Editing a minibinder against ribosomal protein uS8c

The target is the small ribosomal subunit protein uS8c from Mesangiospermae.

Target sequence: MRAPEAANTPLRLVTKGLGLYGKVTMVRVSVLNDALKSMYNAEKRGKRQVMIRPSSKVIIKFLMVMQKHGYIGEFEYVDDHRSGKIVVELNGRLNKCGVISPRFDVGVKEIEGWTARLLPSRQFGYIVLTTSAGIMDHEEARRKNVGGKVLGFFY

Starting binder: SKKELKELIMKEIRELIDEVKKLRDESKEMNDEMYEDVKDDPPDDPDQKEVRENRKSRKREFKSVIKELKELLEEVEEAEFQ

Folding the sequences together gives this model.
């Protein structure tokens, strides 16, 4: 019997690899979600700081949006010779944050609908989007007239 | 060459395995810390339930992904490239 993998090996292995790459991508989203949960839990407990790990570009950019709107204080990268850590100062203003999964596509005109579903009011809280122009809040996305994918929220 | 392509693919998969293992260890530390914060709360507290369930779910997720990556690595190692 001829070994079928000799005829299909490159395509079958590429297809399986792409599927697993998707699963690794979902793991990275899970790690972001856990970092945000750690911040929410720490804030609810009254802690003044929380250490989150790992340090990644996505996590840092999410934190930058939160800091820009005053929901967290300063944060600092700590080199641990591994994946890095981030120490975040908490100021008592963060009520909730999280990741939205799956990452739904959102056009500019659909942003208002998403704010109504996720945020406590039109004027409180922010949705964080992944767009072609980078990770930004929904107000910046509207000003730049860009859509993207919903990453998460905070309020 | 066939050997060079195979070795490149195996290297890529090993790098993914290493990355996922590092993420697992970091996630475990964060989830264990959250669990320690809530473990003595009332068993019906929604935050305690979420932390416990997330901790278990994440452990299963990492185990499953690492297992699948290792299986793919073995398939590539045994494969004959044309």

None of these binders was made or assayed, so every structure and every effect on binding is a prediction.

1. The first design applies E19R to the starting binder, which serves as the template, and the modelled interaction becomes much weaker. Glu19, in the binder's first helix, forms a salt bridge with the target's Arg28. With arginine in its place, no reliable binding pose emerges, so the new contacts cannot be described. The likely cause is that an attracting pair of charges becomes a repelling one. The template keeps Glu19.

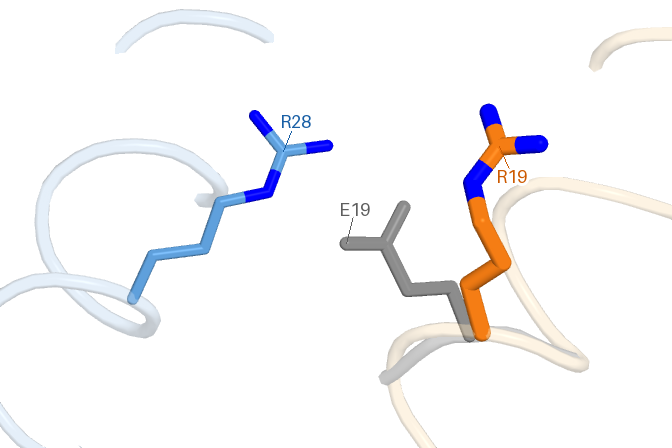
E19R beside the target's Arg28, with the variant laid onto the template's pose; in the close-ups, the old side chain is gray, the new one orange and the target's residues blue. Dashes in these pictures mark polar contacts in a single prediction; the text goes by what most predictions agree on, which may be fewer bonds.

2. With K22E, the modelled interaction gets stronger. Lys22, also in the first helix, only grazes Ser83 in a target loop. Glutamate forms a salt bridge with the neighboring Arg82 and hydrogen bonds to both the side chain and backbone of Ser83. The binder's Glu26 and Glu29 give up their own bridges to Arg82, but an acid apparently suits this spot well enough to outweigh that loss. This design becomes the template.

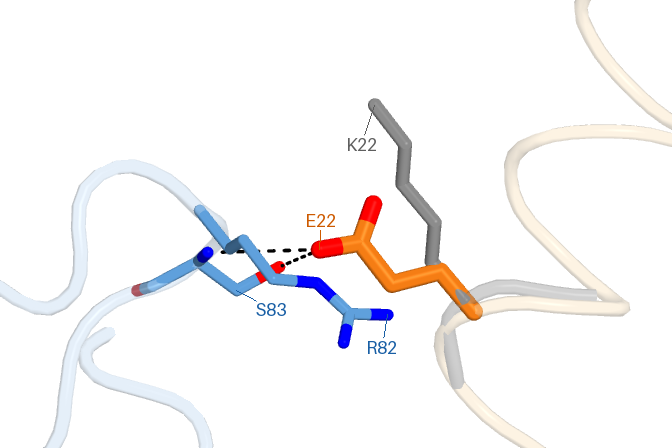
K22E with the target's Arg82 and Ser83.

3. The edit N31E greatly weakens the modelled interaction. Asn31 in the first helix hydrogen bonds to the target's Asp34. An amide can donate such a bond, whereas a charged glutamate cannot, and Glu31 instead puts a negative charge close to that of Asp34. The binder's Arg58 also loses its hydrogen bond to the backbone of the target's Ser30. Repulsion in place of a bond probably explains the result, and Asn31 stays.

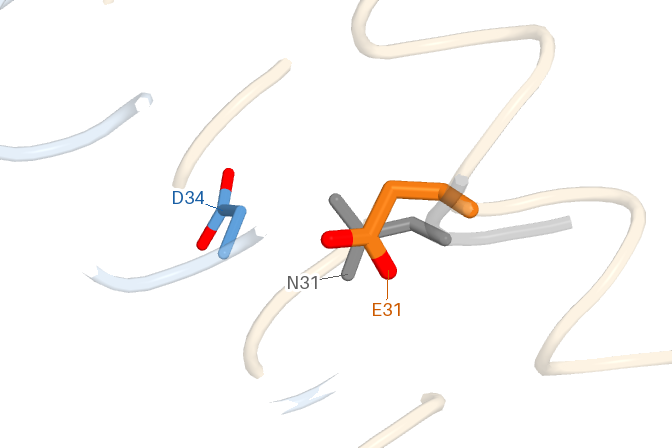
N31E beside the target's Asp34.

4. N54Q leaves the modelled interaction far weaker. From the binder's second helix, Asn54 hydrogen bonds to the target's Asp34 and Lys37. Glutamine, longer by one methylene, retains the bond to Asp34 but misses Lys37. Other contacts disappear too, including the hydrogen bond from the binder's Ser27 to Asp34 and the contact of its Met34 with Lys37. This polar network seems to depend on side-chain length as well as chemistry, so the template is unchanged.

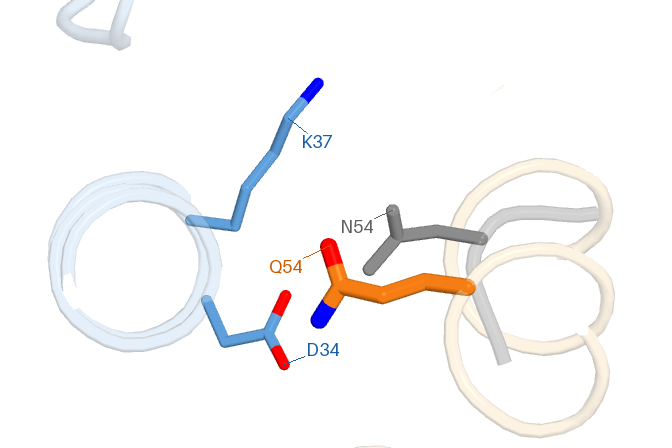
N54Q with the target's Asp34 and Lys37.

5. After L69Q, the modelled interaction is about as strong as before. Leu69, farther along the second helix, rests against the target's Leu20, and glutamine does the same. Nearby, the binder's Glu68 loses contact with Leu20 while its Val65 gains contact with the target's Val27. The site appears to accept a neutral polar side chain of roughly leucine's size. With no clear gain, Leu69 is retained.

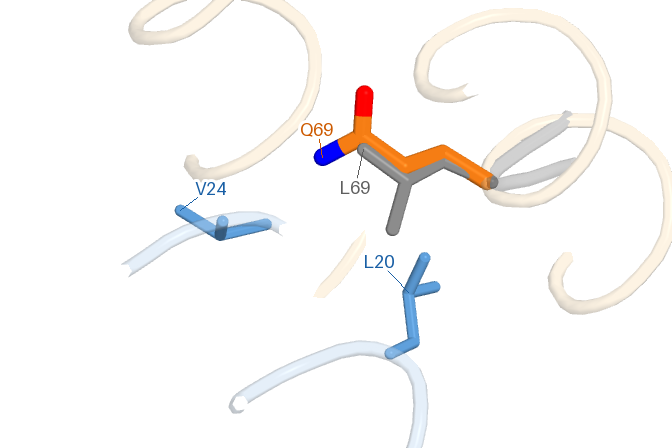
L69Q near the target's Leu20 and Val24.

6. The modelled interaction gets weaker with D37H. Asp37, late in the first helix, hydrogen bonds to the target's Asn41, makes a backbone hydrogen bond with Arg45 while lying against it, and forms a salt bridge with Lys47. Histidine preserves only the packing against Arg45. A largely uncharged ring is probably a poor substitute for a carboxylate among these basic and polar residues. The edit is dropped.

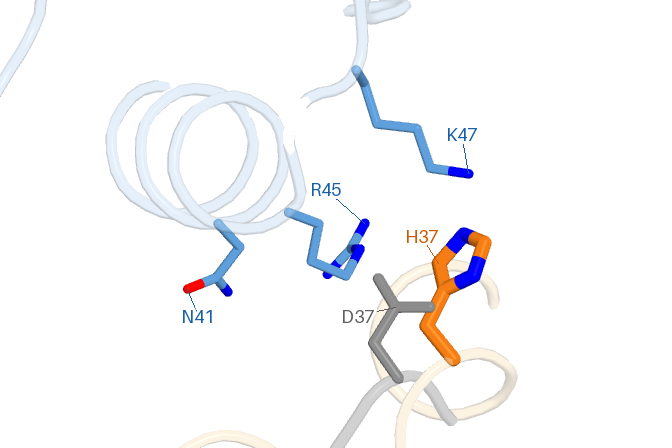
D37H among the target's Asn41, Arg45 and Lys47.

7. E29Q weakens the modelled interaction. Glu29 in the first helix lies against the target's Arg53 and forms a salt bridge with it. Glutamine has nearly the same shape and stays in contact, but lacks the charge for the bridge. The binder's Met30 also trades contact with the target's Ile52 for Ser38. The comparison suggests that charge itself matters here, and the template keeps Glu29.

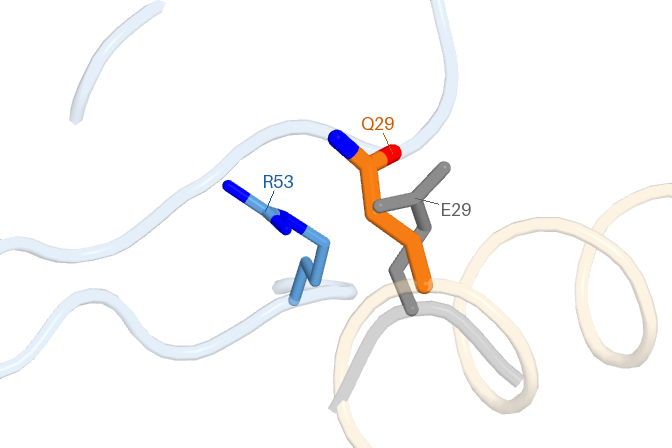
E29Q beside the target's Arg53.

8. The design carrying L16F has a weaker modelled interaction. Leu16 in the first helix touches the target's Tyr21, as does the phenylalanine that replaces it. The larger ring finds no new partner, and some distance away the binder's Glu26 loses its salt bridge with the target's Arg53. The extra bulk may shift the helix, though the contacts offer no clear explanation. Leu16 remains.

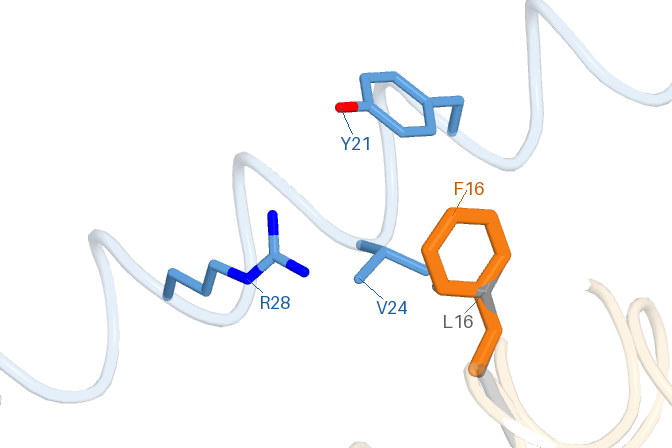
L16F near the target's Tyr21, Val24 and Arg28.

9. M30Y makes little difference to the modelled interaction. Met30 in the first helix nestles among the target's Asp34, Ala35, Ile52 and Arg53. Tyrosine exchanges the Ile52 contact for one with Ser38 and adds a hydrogen bond to the backbone of Arg53, while the binder's Glu22 loses its bond to the backbone of the target's Ser83. There seems to be room for a ring, but no net benefit, so Met30 is kept.

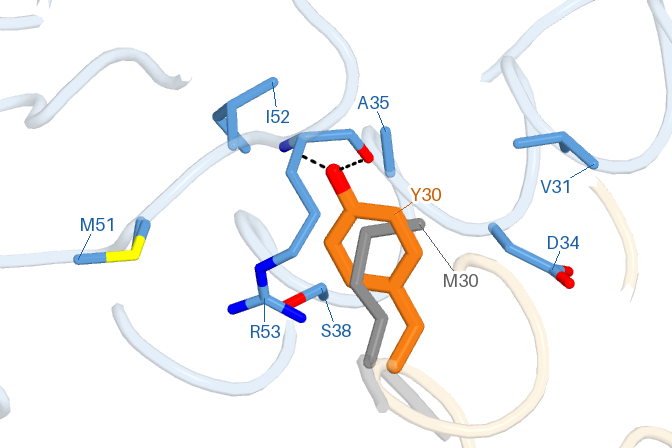
M30Y amid the target's Val31, Asp34, Ala35, Ser38, Met51, Ile52 and Arg53.

10. With L69R, the modelled interaction is much weaker. Like leucine, arginine touches the target's Leu20, and it adds a hydrogen bond to that residue's backbone. However, the binder's Val20 loses contact with the target's Val24, and its Glu22 loses the hydrogen bonds to Ser83. Since glutamine is tolerated here, polarity alone is unlikely to be the problem. Arginine's length, or its charge near the target's Lys23, may displace the binder. The edit is not carried forward.

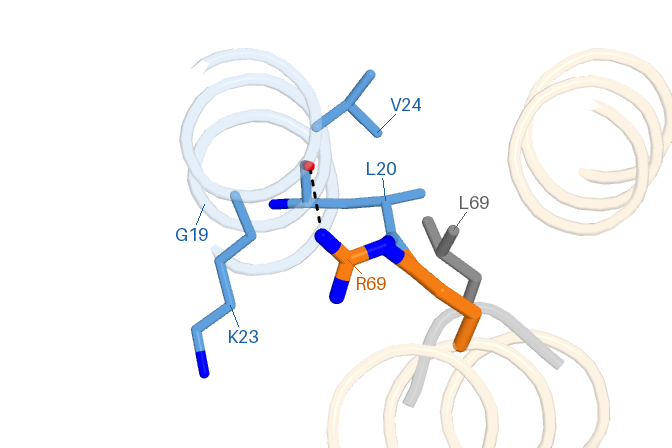
L69R near the target's Gly19, Leu20, Lys23 and Val24.

11. The edit M30V leaves the modelled interaction essentially unchanged. Valine still touches the target's Asp34 and Arg53 but, unlike methionine, does not reach Ala35 or Ile52. The binder's Glu22 also loses its hydrogen bonds to the target's Ser83, evidently at little overall cost. Together with the tyrosine result, this suggests that position 30 accepts a wide range of sizes. The template still carries Met30.

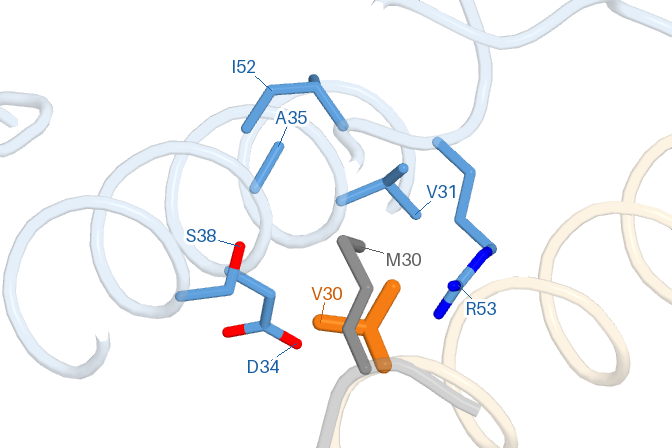
M30V amid the target's Val31, Asp34, Ala35, Ser38, Ile52 and Arg53.

12. F62M strengthens the modelled interaction. Phe62 in the second helix sits against the target's Val27, and methionine keeps that partner. The only added contact is between the binder's Leu23 and the target's Arg28, so the contacts explain little of the gain. A flexible hydrophobic chain may let the helices settle more closely than a rigid ring does. This design, K22E+F62M, is the new template.

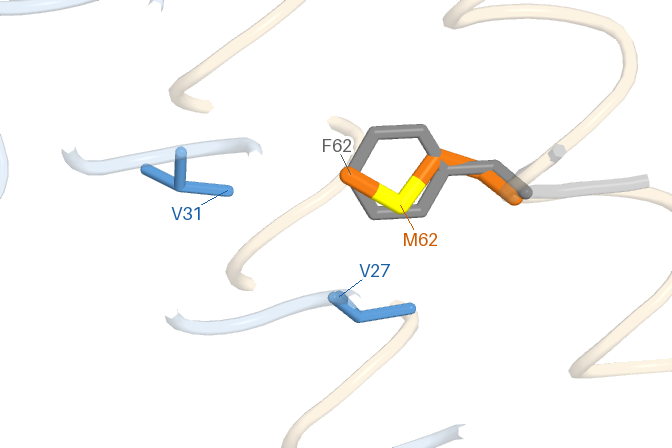
F62M near the target's Val27 and Val31.

13. The modelled interaction grows stronger with E26Y. Glu26 in the first helix touches the target's Arg53 and Pro54 and forms a salt bridge with Arg53, but lies close to the like-charged Asp80. Tyrosine gives up the bridge, keeps the packing and extends it to Arg82 and Ser83. It also hydrogen bonds to Asp80, Arg82 and the backbone of Ser83 and Gly84, while the binder's Glu29 regains its bridge to Arg82. Relief of repulsion and a fuller fit to the loop probably both contribute. E26Y joins the template.

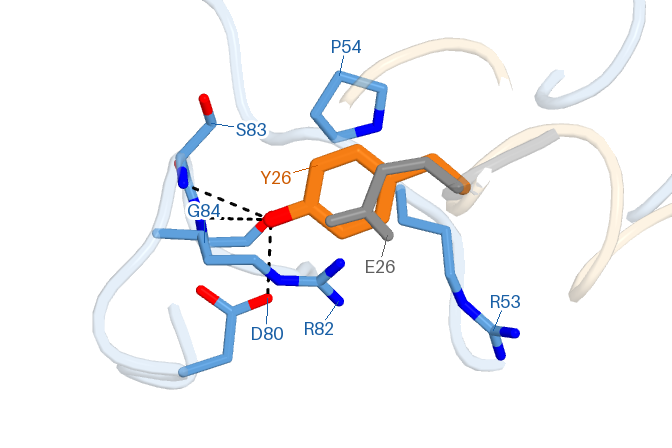
E26Y with the target's Arg53, Pro54, Asp80, Arg82, Ser83 and Gly84.

14. S27M yields a weaker modelled interaction. Ser27 in the first helix hydrogen bonds to the target's Asp34. Methionine replaces that bond with packing against the target's Ser30, Val31 and Asp34, and the binder's Leu23 loses contact with the target's Arg28 and Pro54. The larger side chain may crowd the interface while depriving Asp34 of a polar partner. Ser27 is retained.

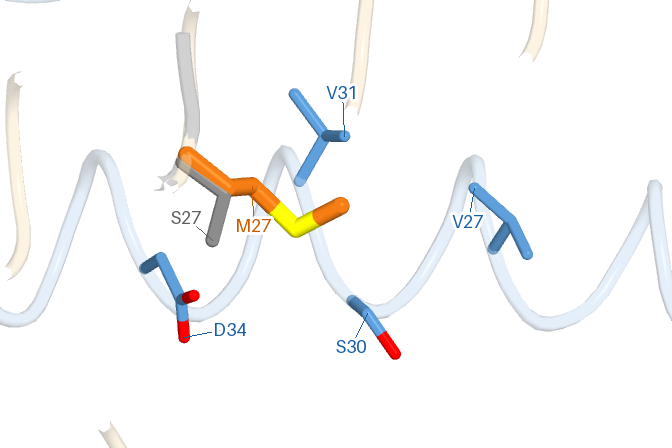
S27M near the target's Val27, Ser30, Val31 and Asp34.

15. With E68D, the modelled interaction holds about steady. Glu68 in the second helix touches the target's Leu20 and forms a salt bridge with Lys23. The shorter aspartate does both, perhaps because the flexible lysine can adjust to meet it. The template stays as it is.

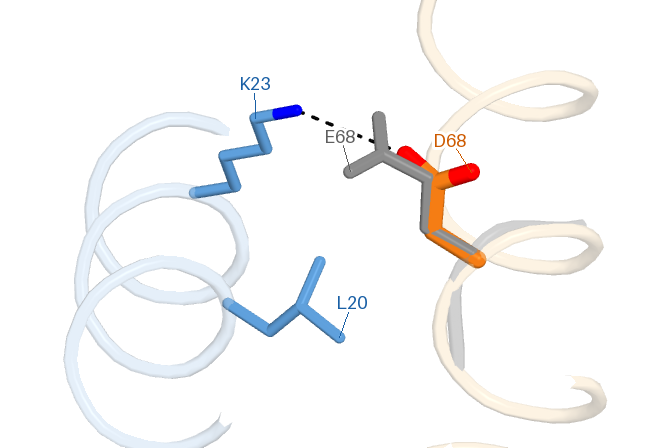
E68D with the target's Leu20 and Lys23.

16. E68P produces no clear change in the modelled interaction. Proline keeps glutamate's contact with the target's Leu20 but cannot form the salt bridge with Lys23. The binder's Val65 now touches Lys23, and its Leu69 loses contact with the target's Val24. The bridge therefore seems to contribute little, although proline generally destabilizes a helix and brings no advantage here. Glu68 is kept.

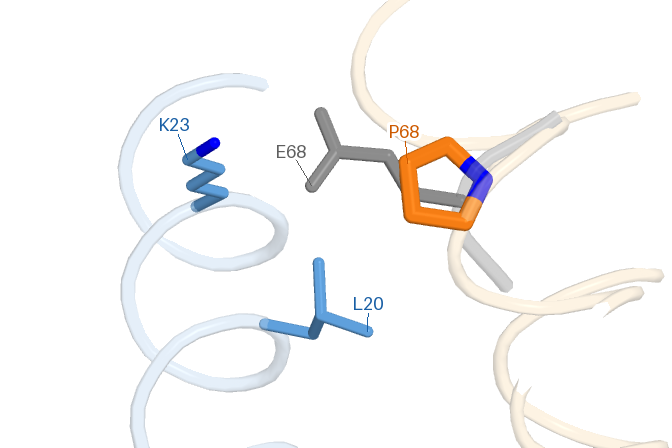
E68P with the target's Leu20 and Lys23.

The best design overall is K22E+E26Y+F62M. Its modelled interaction is much stronger than that of the starting binder, and its interface is predicted with confidence.

Final binder: SKKELKELIMKEIRELIDEVKELRDYSKEMNDEMYEDVKDDPPDDPDQKEVRENRKSRKREMKSVIKELKELLEEVEEAEFQ

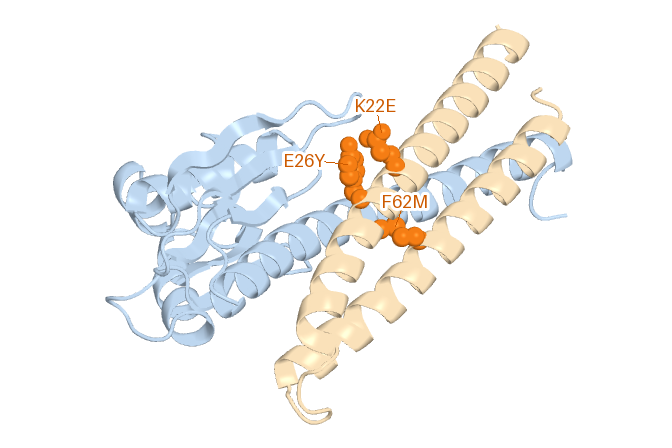
The whole final complex, with the target pale blue, the binder pale orange and the side chains that differ from the start shown as orange spheres.

Against this target, the predictions favor acidic binder residues opposite its basic side chains: Glu19 for Arg28, Glu22 for Arg82, Glu29 for Arg53 and Arg82, and Asp37 for the region around Arg45 and Lys47. Reversing the charge at position 19, or removing it at 29 or 37, is best avoided. Position 26 is an exception, because it also faces the target's Asp80 and does better with a tyrosine that can both lie against the loop and hydrogen bond to it.

Around the target's Asp34, the predictions favor small, neutral hydrogen-bond donors, namely the binder's Ser27, Asn31 and Asn54. A bulky hydrophobic residue at 27, an acid at 31 and even a slightly longer amide at 54 all weaken the modelled interaction.

Along the hydrophobic stretch of the target from Leu20 to Val31, the predictions favor aliphatic or flexible side chains, with leucine preferred to phenylalanine at binder position 16 and methionine preferred to it at 62. Binder positions 30 and 68 tolerate the varied replacements tried without gaining from them, and position 69 accepts leucine or glutamine but should not carry arginine.